Design review of an antibody Fv against the AKT2 KHA domain

Target, the KHA domain of potassium channel AKT2 from Oryza sativa subsp. japonica: RVSIYRGHPFVRNRSSEAGKLINLPGTMEEFRIIIEEKLKVDARKTLIMNDEGAEIDSIDVIRDNDKLFIVTEEHMTAVASMDSVSGS

Starting Fv, with heavy (HC) and light (LC) chains each numbered sequentially: VH: QVQLVQSGAEVKKPGASVKVSCKASGYTFTDHNIHWVRQAPGQGLEWMGYINPKSGDTKYAQNFQDRVTMTRDTSISTAYMELSRLRSDDTAVYYCARANEFIGDYTFDYWGQGTTVTVSS VL: DIVMSQSPSSLSASVGDRVTITCKSSQSIFHRRARIYFLAWYQQKPGKSPKLLIYWVKLLQSGVPDRFSGSGSGTDFTLTISSLQPEDFATYYCQQALNLATFGQGTKLEIK

All structures and mutation effects were computed, and none was measured by experiment.

1. With HC A99S + LC R33F + LC I36F, the binder was predicted to bind far less avidly than the starting design, which remained the incumbent. In CDR-L1, LC R33 had rested against target F10, and LC I36 against target H75 and A78, while HC A99 had no stable contact. The variant could not be placed reliably. Two new rings may have crowded the loop, but no single mutation could be blamed.

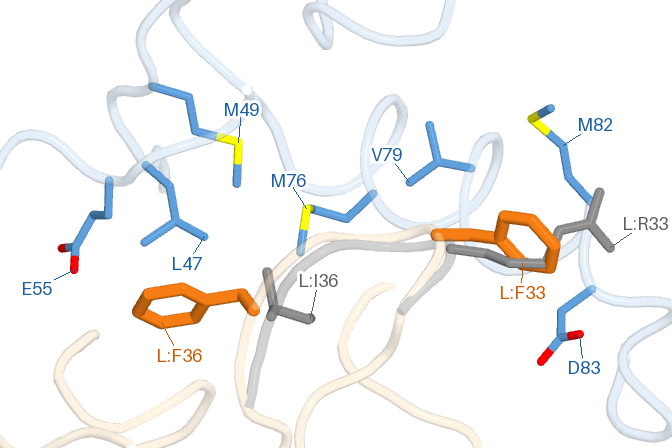
LC I36F + LC R33F near target M76, V79 and M82, with the old binder overlaid on the new pose (old side chains gray, new ones orange, target residues blue). Throughout, dashed lines are the polar contacts of just the one model drawn; some don't hold up in repeat predictions, and the text doesn't count them.

2. The HC G104S + LC V57I variant was predicted to associate about as readily as the incumbent and was not kept. HC S104 only grazed target V11, as the glycine had, and the larger LC I57 lost valine's contact with target M82. Contacts appeared elsewhere, including a hydrogen bond from HC K54 to the target E17 backbone, without net benefit.

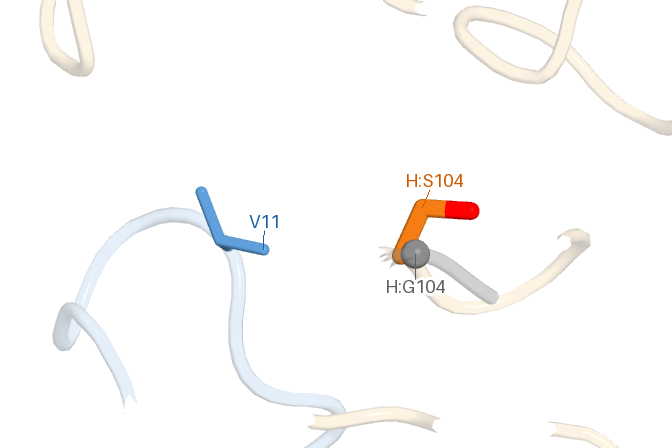
HC G104S beside target V11.

3. Carrying HC F102W + LC A34Q, the Fv was modelled as a far weaker binder than the incumbent. HC F102 in CDR-H3 had lain against target R6, and the LC A34 backbone had hydrogen-bonded to target H75. No dependable pose emerged afterwards. Glutamine may have been too long for that close approach, although this pair alone could not separate the two effects.

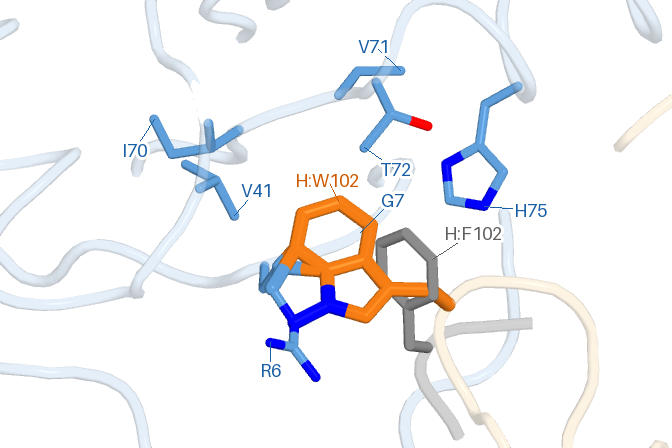
HC F102W among target R6, G7, V41, I70 and T72.

4. With LC H31N, the binder was expected to bind much as before, and the incumbent stood. The histidine had only brushed target F10, whereas the asparagine amide hydrogen-bonded to its backbone. Elsewhere, HC D105 lost both its packing and its hydrogen bond with target N13, which may have offset the gain.

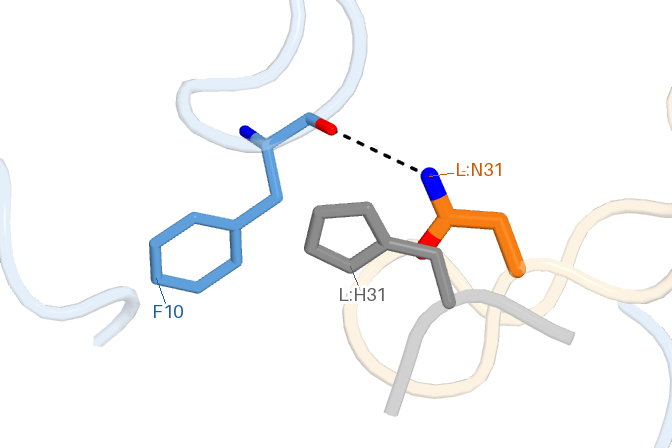
LC H31N beside target F10.

5. The HC D105H + LC W56H variant was predicted to associate far less readily than the incumbent. HC D105 had hydrogen-bonded to the target N13 backbone, and LC W56 in CDR-L2 had spanned target V11, E74, H75 and A78. The new pose was too uncertain to interpret. A smaller, more polar ring plausibly could not cover that patch, but removing the aspartate could also have mattered.

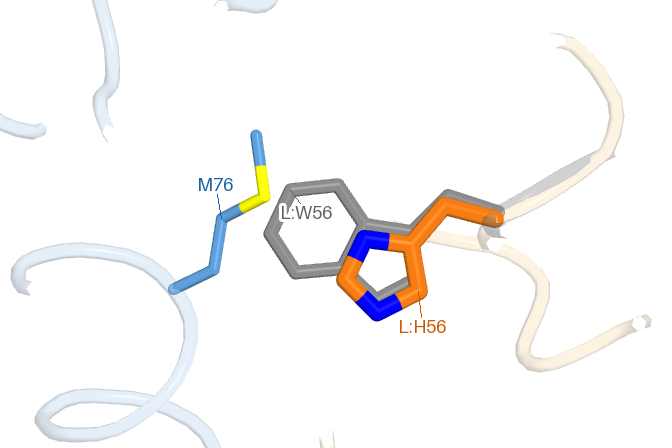
LC W56H near target M76, with the old binder overlaid on the new pose.

6. Carrying HC E101K + LC L59R, the Fv was computed to be a far weaker binder than the incumbent. HC E101 had skimmed target V11, R12, N13 and S16, and LC L59 had sat against target E74 and A78. No trustworthy pose remained. Repulsion between the lysine and target R12 was one possible cause, and a charge replacing leucine's nonpolar packing was another.

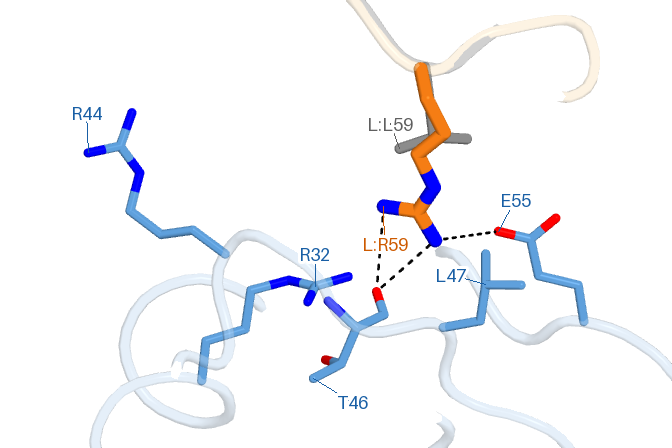
LC L59R near target R32, R44 and E55, with the old binder overlaid on the new pose.

7. With LC F38I, the binder was predicted to bind about as avidly as before, and the mutation was not retained. Isoleucine preserved the hydrophobic contact with target V11, suggesting that a ring was not essential. The pose shifted, however. HC D31 gained salt bridges to target R6 and K20, while CDR-L1 lost contacts with target H75 and V79, an apparently even trade.

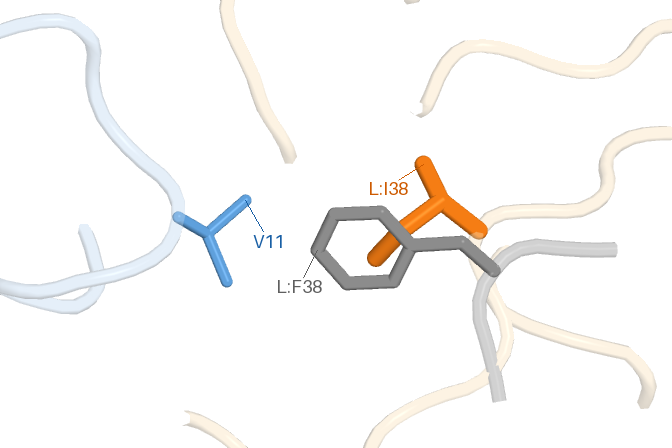
LC F38I beside target V11.

8. The LC Y37I variant was predicted to associate slightly more readily and became the incumbent. Tyrosine had leaned on target M82, whereas isoleucine met target V85. LC F30 also reached target V85, and LC A34 settled against target F10. A compact aliphatic side chain may have let CDR-L1 fit this nonpolar surface more closely.

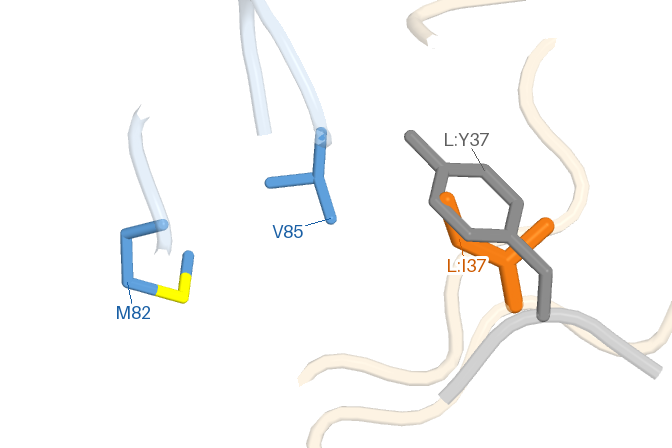
LC Y37I with target M82 and V85.

9. Carrying HC S55N, the Fv was modelled as binding much like the incumbent, which stayed in place. Neither polar side chain held a stable contact from this CDR-H2 position. HC T30, D31 and N33 engaged target R14, but LC F30 left target V85, so the interface rearranged without evident advantage.

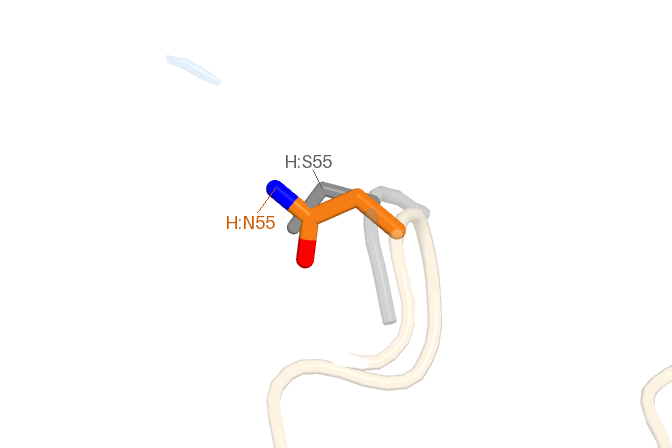
HC S55N, with no target residue close enough to draw.

10. With LC F38Y, the binder was expected to bind less avidly than the incumbent. Phenylalanine had packed against target V11, but tyrosine only skirted target F10, V11 and R12. LC W56 also lost target V11, and HC F102 lost target R6, despite new HC hydrogen bonds elsewhere. The added hydroxyl probably suited this hydrophobic spot poorly, given that isoleucine had been tolerated.

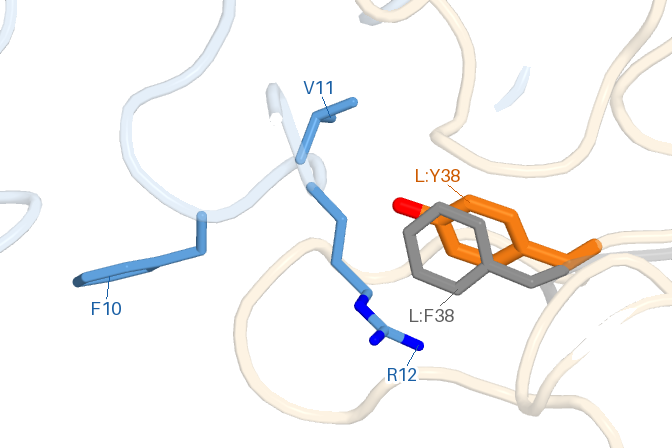
LC F38Y with target F10, V11 and R12.

11. The HC Y50E + LC R33M + LC F38V variant was predicted to associate less readily than the incumbent. HC E50 turned a marginal contact with target R14 into a salt bridge. LC M33 stayed against target F10 but lacked arginine's hydrogen bond to the target E52 backbone. LC V38 no longer held target V11, perhaps being too short. That fitted the other results at LC 38, although its share of the decline was not isolated.

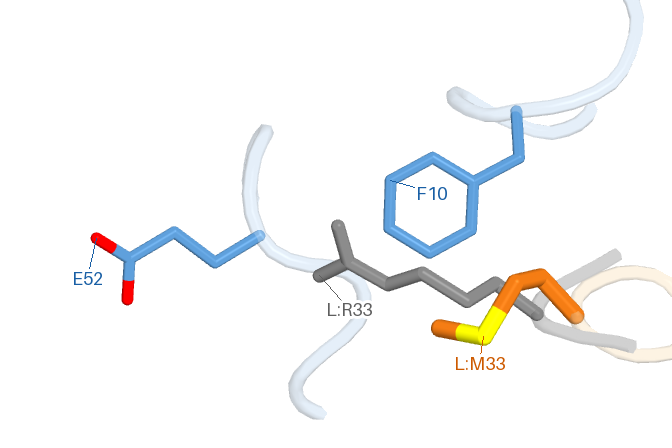
LC R33M with target F10 and E52.

12. Carrying HC F102W + LC H31N + LC L59I, the Fv was computed to be a slightly stronger binder and became the incumbent. HC W102 kept the contact with target R6, offering the arginine a broader aromatic face. LC N31 again hydrogen-bonded to the target F10 backbone, and LC I59 retained leucine's contacts with target E74, T77 and A78. LC W56 lost target V11. No mutation could be credited alone, but the tolerance of tryptophan pointed to LC A34Q as the likelier problem in variant 3.

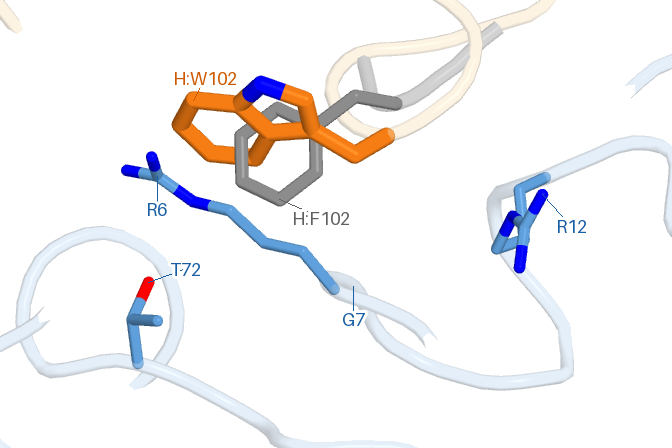
HC F102W with target R6, G7, R12 and T72.

13. With HC T30Y + LC A34S + LC I37V, the binder was predicted to bind much as before, and none of these was kept. HC Y30, like threonine, scarcely reached target S16. The small LC S34 preserved alanine's packing against target H8 and F10 and its backbone hydrogen bond to target H75. LC V37 met target M82, where the incumbent's isoleucine had met target A80. HC N52 gained a hydrogen bond to the target S16 backbone, while LC N31 lost its bond to target F10.

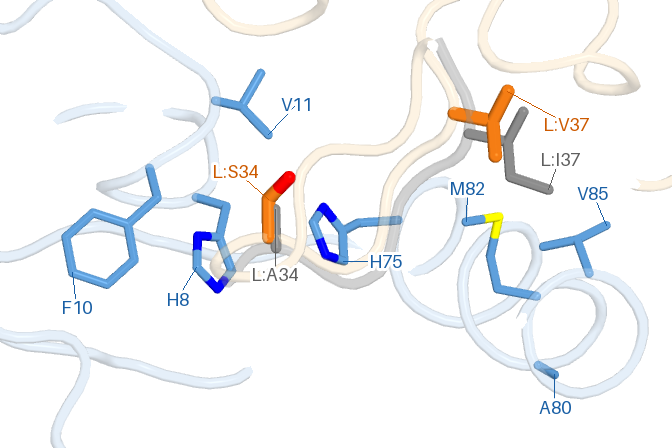
LC A34S + LC I37V with target H8, F10, H75, A80 and M82.

14. The HC H32D + HC S55N variant was predicted to associate more readily and replaced the incumbent. Direct contacts did not explain this: HC D32 lost histidine's faint touch on target S16, and HC N55 gained one just as faint. Nearby, HC D31 formed a salt bridge with target R6, and HC E101 packed against that arginine, though it also approached the like-charged target E17. Since HC S55N alone had been neutral in an earlier background, the aspartate or the pairing may have helped indirectly.

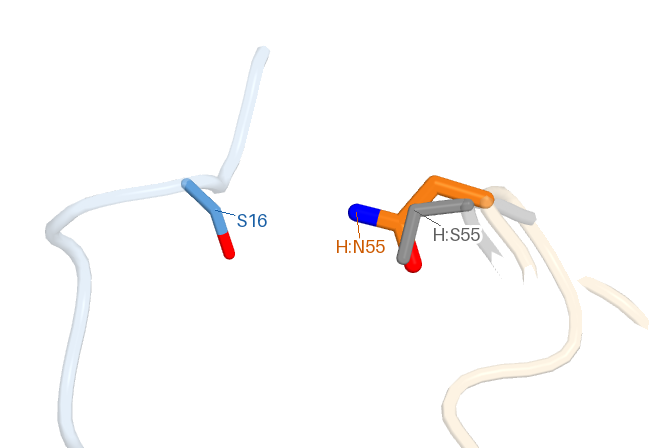
HC S55N near target S16, with the old binder overlaid on the new pose.

Variant 14 was the best overall and was predicted to bind far better than the start, with moderate confidence in its modelled interface. It carried HC H32D + HC S55N + HC F102W + LC H31N + LC Y37I + LC L59I.

Final sequence: VH: QVQLVQSGAEVKKPGASVKVSCKASGYTFTDDNIHWVRQAPGQGLEWMGYINPKNGDTKYAQNFQDRVTMTRDTSISTAYMELSRLRSDDTAVYYCARANEWIGDYTFDYWGQGTTVTVSS VL: DIVMSQSPSSLSASVGDRVTITCKSSQSIFNRRARIIFLAWYQQKPGKSPKLLIYWVKILQSGVPDRFSGSGSGTDFTLTISSLQPEDFATYYCQQALNLATFGQGTKLEIK

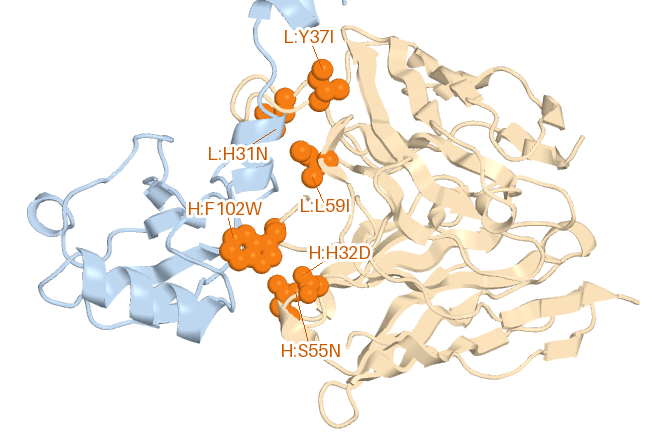
The final complex, with the target pale blue, the binder pale orange and side chains that differ from the start as orange spheres.

On the HC side, the predictions favored acidic residues facing the target's basic ones: HC D31 at target R6 and K20, and HC D105 at target R12. They accommodated a large aromatic at HC 102, where tryptophan finally covered target R6, G7, L39, V41, I70 and T72.

On the LC side, they favored mostly nonpolar packing. LC W56 spanned target V11 and the helical patch around target E74 and A78, flanked by LC I36 and leucine or isoleucine at LC 59. Isoleucine suited LC 37, near target A80 and V85, and phenylalanine or isoleucine at LC 38 reached target V11. Alanine or serine fitted LC 34, while LC N31 and R33 held target F10.

The clearest thing to avoid was tyrosine at LC 38. Valine there, glutamine at LC 34, rings at LC 33 and 36, histidine at LC 56 and HC 105, and positive charge at LC 59 and HC 101 were also disfavored, though only tested in combinations.